Scientist: An exposed phenylalanine sits on a strand of our target, an ACT domain-containing protein from the Bacteroidota/Chlorobiota group, and the CDR3 loop of our starting nanobody gathers around it.

The target sequence is: MEKIKELFIVVENKPGSLGELLGHLAKEKINIEAIGLFQDLAKLSVSDIERATKALSAHKYEVETREVLRLELDNKPGTFAVIATRLANAGLNIDYFYGTVGKGQKSAAVIIDVADIDGAMSVLQGIEE

The starting nanobody is: EVQLVESGGGLVQPGGSLTLSCAASGFTFSDYAMAWYRQAPGKKRELVAYIDRGGYKAYMKSVKGRFTISRDNAKNSVYLQMNSLRAEDTAVYYCAALKLLLGQVYWGQGTLVTVSS

The predicted pose of the binder on its target:
């Protein structure tokens, strides 16, 4: 598991706005590893955060980056329930999560937004094994 | 009972400034992300500014450098400082409290901002 930076962007509430943003990343050959969207707020995990930030800033997007926790989890029933239970038992609340699962893959990448990242990493030691 | 009460709206000339305030009650304020949305007549409601529990901020492109969101957890309040106001900023402004994981949004009643000569 690791600390990573996510992109954190307000996207206009009109048709095509998200597609335009994602198109700027595609032109730079930047992969989107995971995306979450809630009421015009986009959270993105990308293959090259620095190039992505530059590309979006050049197109006048207001881009924020922030630290989140990335886990590689077994793609089987109950795996995330164990994560959530361990964090809850330690009093650590999950503010948001998103992720990706490849078809036929044994594992999934999960991005977890938690206020105490270092505490979460300590509580989840060995969970990826 | 959850309540979000906006204040500070009004009539202002282009180039002017306003500060919007939102007082919250009925929930644990520090557990929520806070936001300002706006809705002009005949348009969809849109996110203007967002501030998470840790104080990280995001803004829509058109308000970048003109608007500042802030929160005071001790006063259960969120603020929007609006500078260099333009006619296109005319809208009803809504305070919102968000729990993203739950898809939960609490809304205020709105306060009208009018930017006109």
């Amino acid at each position: 598991m690791e600390k990573i930076k996510e992109l954190f962007i307000v996207v206009e509430n009109k048709p095509g706005s998200l597609g335009e943003l994602l198109g700027h990343l595609a032109k730079e050959k930047i992969n989107i590893e995971a995306i979450g969207l809630f009421q015009d707020l986009a959270k993105l995990s990308v293959s090259d955060i620095e190039r992505a930030t530059k590309a979006l800033s050049a197109h006048k997007y207001e881009v924020e980056t922030r630290e989140v926790l990335r886990l590689e989890l077994d793609n089987k029933p109950g795996t995330f329930a164990v994560i959530a239970t361990r964090l809850a038992n330690a009093g650590l609340n999950i503010d948001y999560f998103y992720g990706t699962v490849g078809k036929g893959q044994k594992s999934a990448a999960v991005i977890i937004d938690v206020a105490d990242i270092d505490g979460a990493m300590s509580v989840l030691q060995g969970i990826e094994e | 009972e959850v309540q979000l009460v906006e204040s500070g709206g009004g009539l202002v000339q282009p180039g002017g400034s306003l500060t919007l305030s939102c007082a919250a009650s009925g929930f644990t304020f520090s557990d929520y992300a806070m936001a300002w949305y706006r809705q002009a007549p005949g348009k969809k409601r849109e996110l203007v500014a967002y501030i998470d529990r840790g104080g990280y901020k995001a803004y829509m492109k058109s308000v970048k450098g003109r608007f500042t969101i802030s929160r005071d957890n001790a006063k259960n309040s969120v603020y929007l400082q609006m500078n260099s106001l333009r006619a296109e900023d005319t809208a009803v402004y809504y305070c919102a409290a968000l729990k993203l994981l739950l898809g939960q949004v609490y809304w205020g009643q709105g306060t009208l901002v009018t930017v006109s000569s």

Colleague: That is target Phe38, numbering sequentially along each chain rather than by an antibody scheme. All the structures and binding effects we discuss are computed predictions, not experimental findings.

Scientist: The first candidate is G54R+G103D. Binder Gly54 in CDR2 has no lasting contact, and Gly103 in CDR3 only grazes target Phe38. Does the pair make the binder less effective?

Colleague: No, it is predicted to be more effective, and becomes the best design so far. Arg54 forms a salt bridge with target Asp113, hydrogen-bonds to the Glu67 backbone and rests on Ala115, despite the like charge of target Arg66 nearby. Asp103 still only grazes Phe38, so arginine seems the likelier contributor, though the replacements are not separated.

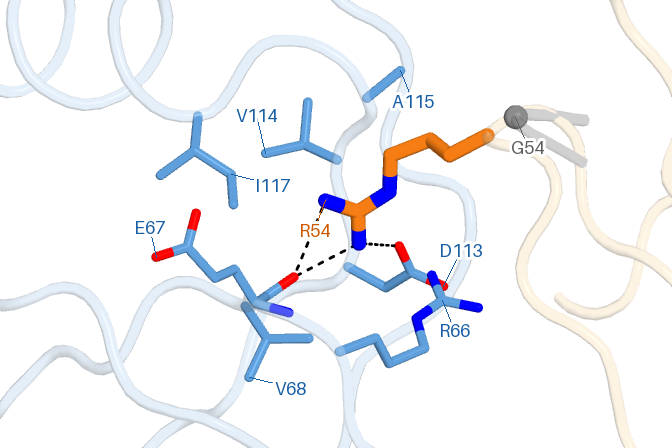
G54R near target Arg66, Glu67, Asp113 and Ala115, with the old side chain gray, the new one orange and target residues blue. Here and below, any dashes link polar atoms that lie close in one sampled model; only those that persist from model to model count as bonds in the text.

Scientist: Binder Asp52 in CDR2 makes a salt bridge with target Arg66, as Arg54 does with Asp113. Say whether D52Y+R54Y raises binding.

Colleague: It doesn't; it lowers predicted binding sharply. The binder cannot be placed reliably, so there are no new contacts to read. Removing both salt bridges while adding bulky rings is a plausible cause.

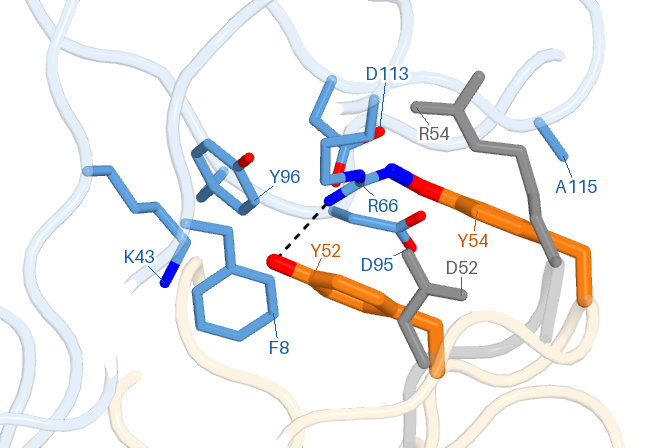
D52Y+R54Y near target Arg66, Asp95 and Asp113.

Scientist: Binder Leu100 in CDR3 lies against target Phe38 and Tyr96. Is the effect of L100M on affinity positive, negative or null?

Colleague: About null in the prediction, so leucine stays. The longer, flexible methionine keeps both contacts and also reaches target Leu41 and Lys43, but touching more residues brings no clear benefit here.

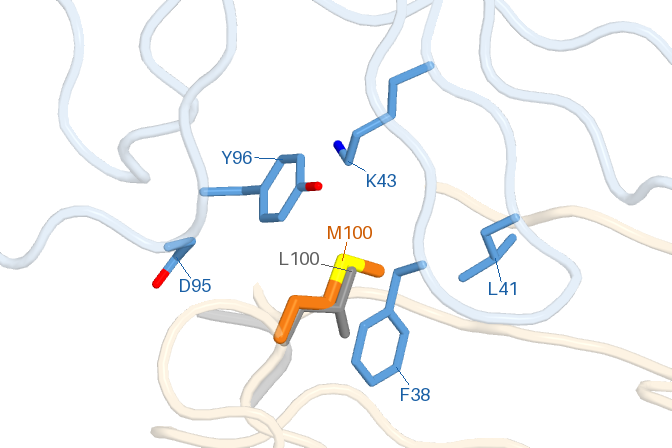
L100M beside target Phe38, Leu41, Lys43 and Tyr96.

Scientist: Binder Ala58 in CDR2 touches target Phe8. Leu101 in CDR3 meets target Ile94 and Phe97, with a backbone hydrogen bond to Asp95. If A58R+L101R were the only difference, would binding remain the same?

Colleague: No, it is expected to fall steeply, and no dependable bound arrangement emerges. Long, charged side chains probably fit these hydrophobic contacts poorly, though either replacement could be responsible.

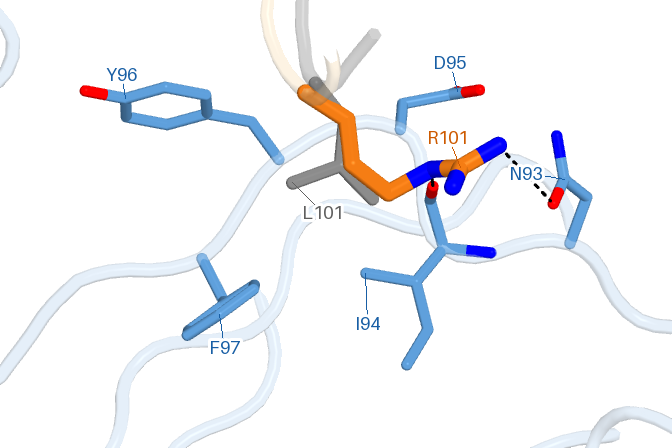
L101R beside target Ile94, Asp95 and Phe97.

Scientist: R54S+K57Y replaces the arginine paired with target Asp113 and a CDR2 lysine that brushes target Phe8 and Glu64. Does it render the binder less effective?

Colleague: Yes, less effective, as modelled. Tyr57 settles against target Glu64, but Ser54 hardly reaches Ala115. The likely cost is the loss of arginine's salt bridge and hydrogen bond.

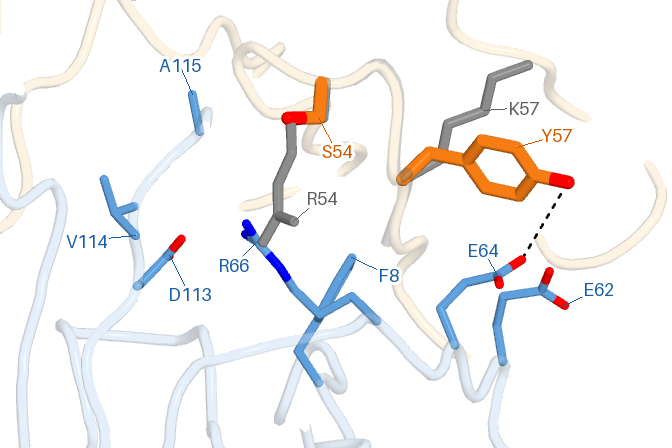
R54S+K57Y near target Phe8, Glu64, Asp113 and Ala115.

Scientist: Take R54Y alone, replacing the side chain that meets target Asp113, Glu67 and Ala115. Say whether it raises binding.

Colleague: It doesn't; computed binding drops. Tyr54 lies against target Arg66 and Ala115 and hydrogen-bonds to Asp95 and the Ala115 backbone. These contacts apparently cannot make up for arginine's links to Asp113 and Glu67. The larger drop with D52Y+R54Y suggests that replacing binder Asp52 does additional harm.

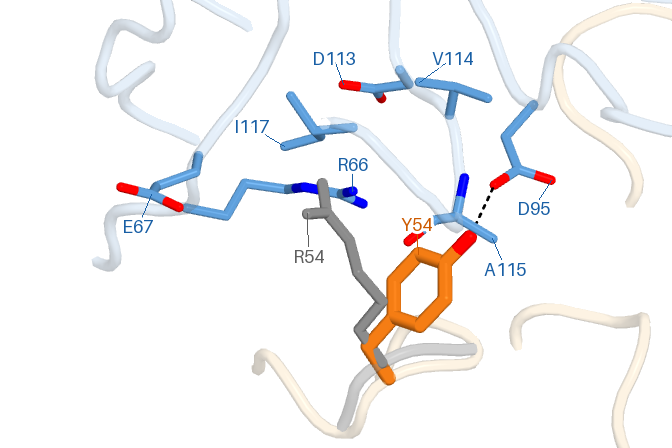
R54Y among target Arg66, Asp95, Asp113 and Ala115.

Scientist: Binder Tyr59 in CDR2 leans on target Glu62. Is the effect of Y59F positive, negative or null?

Colleague: Essentially null for predicted affinity, and it is not kept. Phe59 makes the same contact, so the hydroxyl seems dispensable.

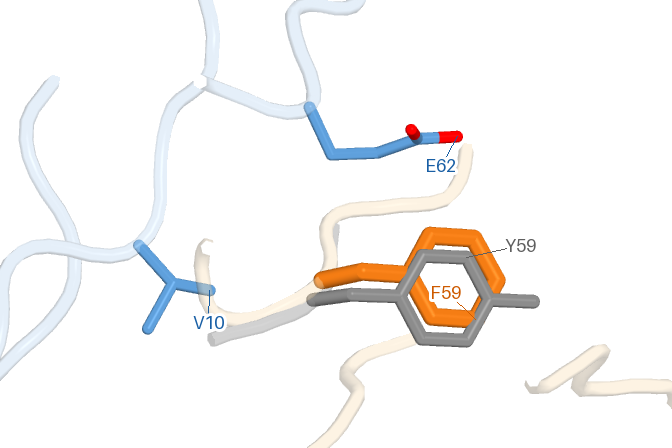
Y59F beside target Val10 and Glu62.

Scientist: Binder Tyr56 in CDR2 covers target Phe8, Glu64 and Arg66, while Leu98 in CDR3 touches Phe38. With only Y56T+L98I changed, would binding remain the same?

Colleague: Yes, it is predicted to stay about the same, so the best design so far stands. Thr56 and Ile98 keep those partners, which may explain the tolerance, although binder Met60 loses touch with target Val10.

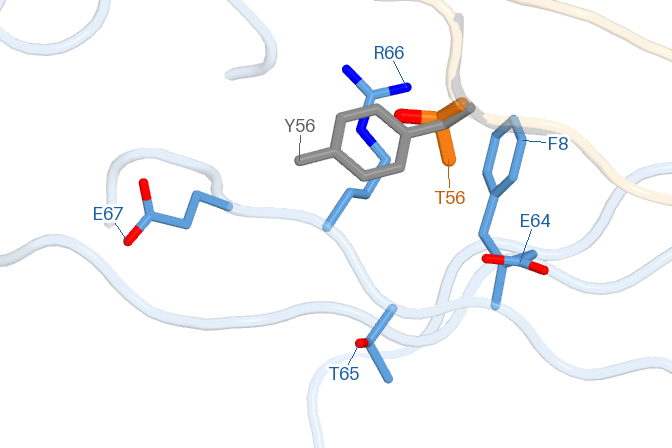
Y56T beside target Phe8, Glu64 and Arg66.

Scientist: Y56L+L101I changes that same tyrosine and the leucine on target Ile94 and Phe97. Does it make the binder less effective?

Colleague: No; it is modelled as about equally effective, and is not adopted. Leu56 holds target Phe8 and Arg66 but not Glu64. Ile101 trades target Ile94 for Tyr96, keeping Phe97 and the backbone bond to Asp95. Both positions seem to accept other hydrophobic shapes.

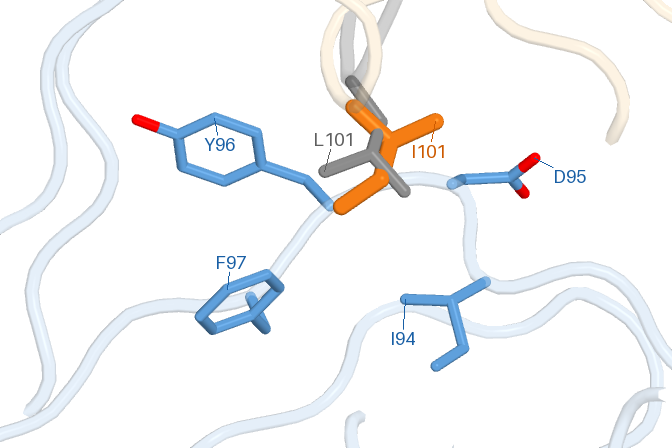
L101I beside target Ile94, Asp95, Tyr96 and Phe97.

Scientist: Binder Arg54 links target Asp113 and Glu67, and binder Asp103 skims Phe38. Say whether R54K+D103P raises binding.

Colleague: It doesn't; it lowers predicted binding. Lys54 keeps the salt bridge but bonds to the backbone of target Val114 instead of Glu67. Pro103 has no stable contact, and backbone hydrogen bonds vanish between binder Leu101 and target Asp95, and binder Leu47 and target Asp40. Proline may distort CDR3, or lysine may be an imperfect substitute; this candidate cannot distinguish the two.

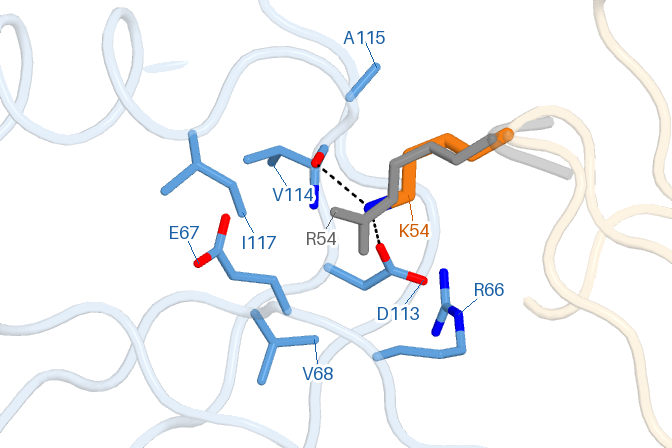
R54K near target Arg66, Glu67, Asp113 and Val114.

Scientist: D52W+K57R replaces the aspartate paired with target Arg66 and the lysine that lightly touches Phe8 and Glu64. Is the effect positive, negative or null?

Colleague: Strongly negative in the prediction, with no trustworthy placement of the binder. Lysine to arginine is conservative, so suspicion falls on exchanging a small acid for a large ring, though that change is not isolated.

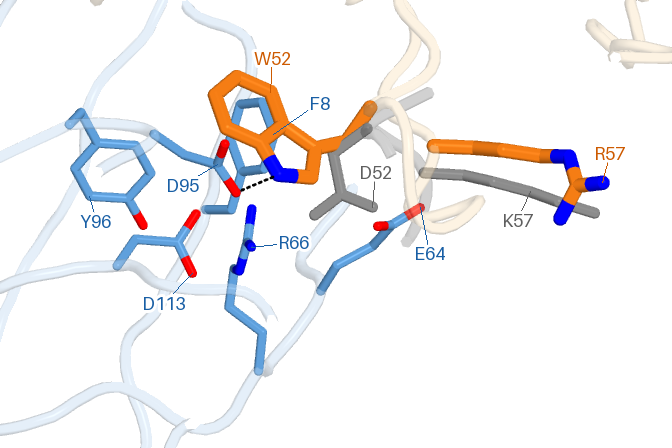
D52W+K57R near target Phe8, Glu64 and Arg66.

Scientist: Return to binder Tyr59, against target Glu62. If Y59M were the only difference, would binding remain the same?

Colleague: Yes, computed binding is much the same, and tyrosine stays. Met59 still touches Glu62. Binder Lys57 gains a backbone hydrogen bond to target Glu64 and Ala58 meets target Ile9, while binder Met60 leaves Val10. Position 59 apparently needs no ring.

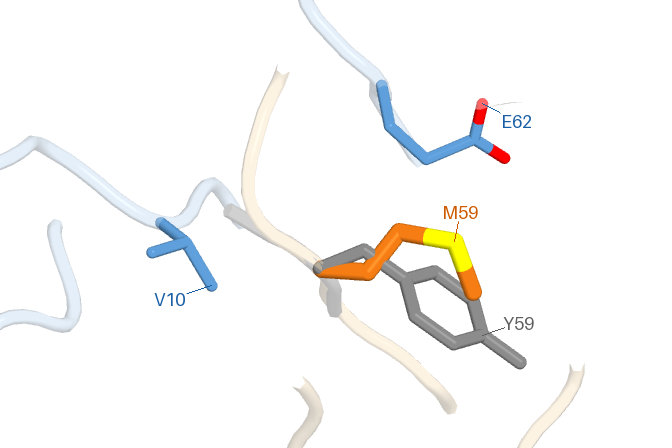
Y59M beside target Val10 and Glu62.

Scientist: Binder Arg53 in CDR2 forms a salt bridge with target Asp95, and Leu100 sits on target Phe38 and Tyr96. Does R53Y+L100I render the binder less effective?

Colleague: Yes, it is predicted to be less effective. Ile100 keeps leucine's partners, while Tyr53 touches target Asp95 and Ala115 and hydrogen-bonds to Asp113. Framework contacts also shift, with binder Leu47 losing its bond to target Asp40. The missing charge at 53 is a reasonable suspect.

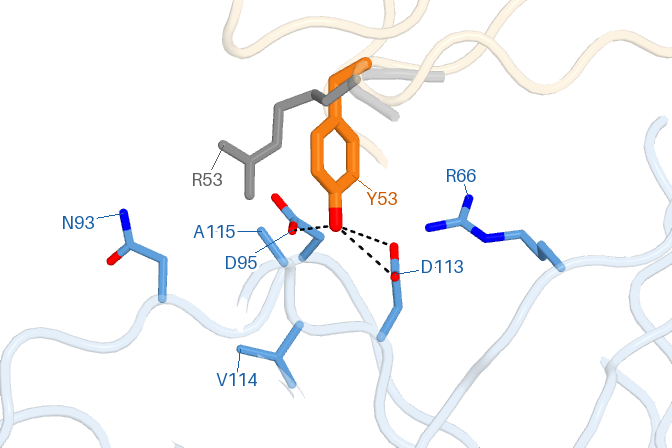
R53Y near target Arg66, Asp95, Asp113 and Ala115.

Scientist: Now take R53Y by itself, again replacing the partner of target Asp95. Say whether it raises binding.

Colleague: It doesn't; modelled binding falls. Tyr53 spreads over target Asp95, Asp113, Val114 and Ala115 and hydrogen-bonds to Asp113. This replacement is thus enough to do harm, probably because the acidic patch favors a positive charge over broader neutral contact.

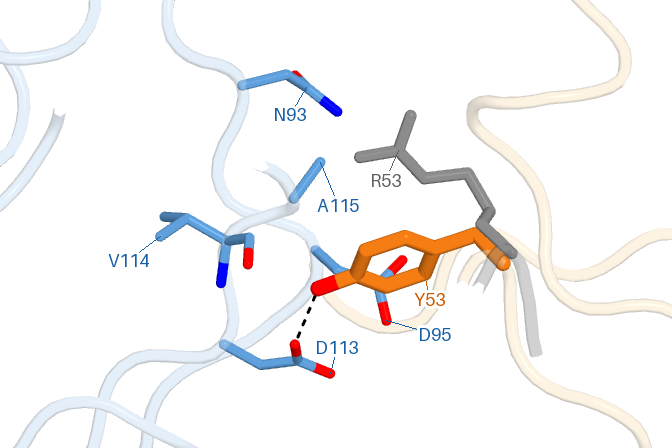
R53Y beside target Asp95, Asp113, Val114 and Ala115.

Scientist: D52E+L100Y changes the aspartate on target Arg66 and the leucine on Phe38 and Tyr96. Is the effect positive, negative or null?

Colleague: Negative, by prediction. Glu52 forms salt bridges with target Arg66 and Lys43 but approaches the like-charged Asp113. Tyr100 keeps only Phe38, and binder Leu47, Tyr50 and Met60 lose contacts. Either larger side chain might disturb the fit.

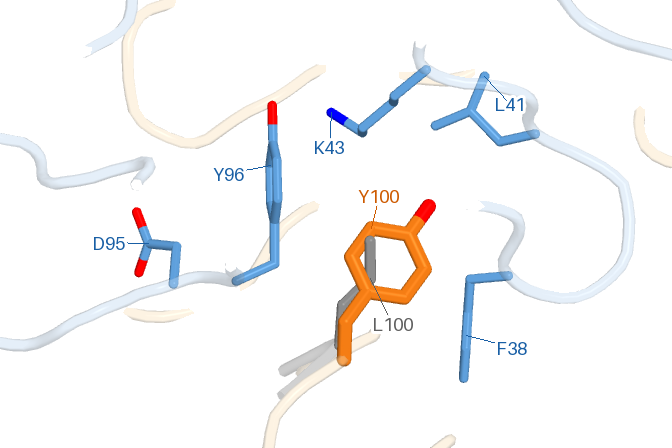
L100Y beside target Phe38, Lys43 and Tyr96.

Scientist: Binder Leu98 and Leu100 share target Phe38, and Leu100 also touches Tyr96. If L98I+L100M were the only difference, would binding remain the same?

Colleague: No, it is predicted to increase, making this the best design so far. Ile98 stays on Phe38, Met100 adds target Leu41 and Lys43, and binder Arg45 regains a backbone bond to target Asn13, though Tyr56 leaves target Phe8. L100M alone is neutral, as is L98I alongside Y56T, so the two may fit better together. The contacts do not fully explain the gain.

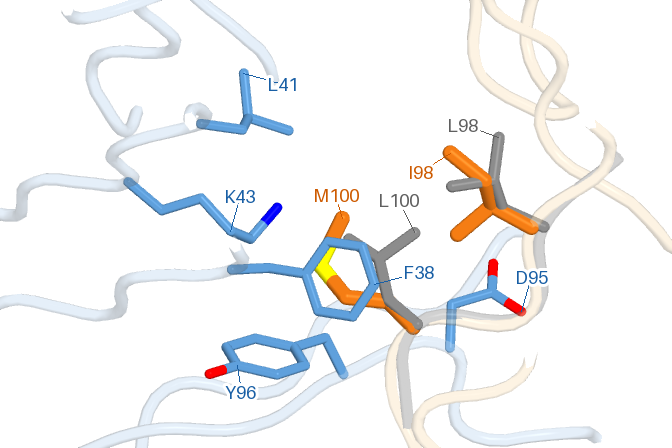
L98I+L100M near target Phe38, Leu41, Lys43 and Tyr96.

Scientist: In that design, binder Tyr56 rests only on target Arg66. Does Y56F make the binder less effective?

Colleague: No, more effective in the prediction, and it is kept. Phe56 covers target Phe8, Glu64 and Arg66, and binder Arg54 adds a hydrogen bond to the target Val114 backbone. Losing the hydroxyl may let the ring seat better. Threonine and leucine also lack that phenolic group and bring no gain, but they have no ring and come with other replacements.

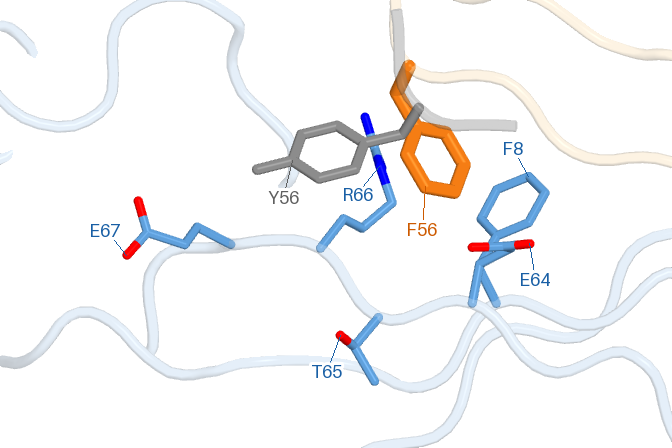
Y56F beside target Phe8, Glu64 and Arg66.

Scientist: Which design is best overall?

Colleague: The one carrying G54R+Y56F+L98I+L100M+G103D, which is predicted to bind far better than the start, with a confidently modelled interface.

Its sequence is: EVQLVESGGGLVQPGGSLTLSCAASGFTFSDYAMAWYRQAPGKKRELVAYIDRRGFKAYMKSVKGRFTISRDNAKNSVYLQMNSLRAEDTAVYYCAAIKMLLDQVYWGQGTLVTVSS

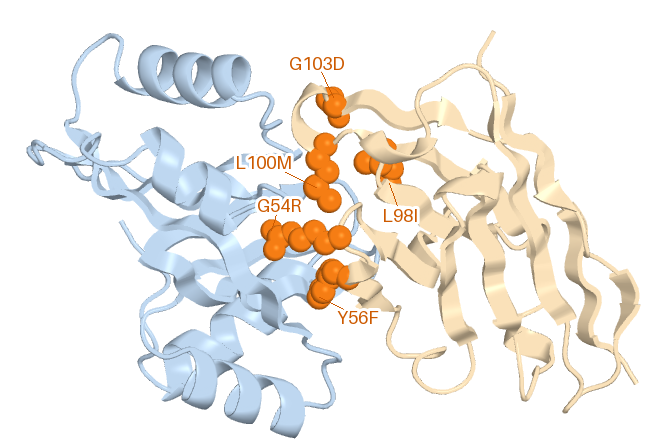
The whole final complex, with the target pale blue, the binder pale orange and side chains that differ from the start as orange spheres.

Scientist: So what does this target want from a binder?

Colleague: The predictions favor matched charges in CDR2: Asp52 facing target Arg66, Arg53 facing Asp95, and Arg54 reaching Asp113 and the nearby backbone. Beside them they favor phenylalanine at 56, which joins binder Tyr50 and Ala58 on target Phe8. In CDR3 they favor nonaromatic hydrophobic side chains, with Ile98, Met100 and Val105 around target Phe38, and leucine or isoleucine at 101 against target Phe97. Binder position 59 is tolerant.

They disfavor tyrosine in place of either arginine. From paired replacements, and so less certainly, they also disfavor larger residues at 52, serine or lysine at 54, arginines at 58 and 101, tyrosine at 100 and proline at 103. The favored designs all preserve the backbone hydrogen bonds from binder Leu101 to target Asp95 and from framework Leu47 to target Asp40.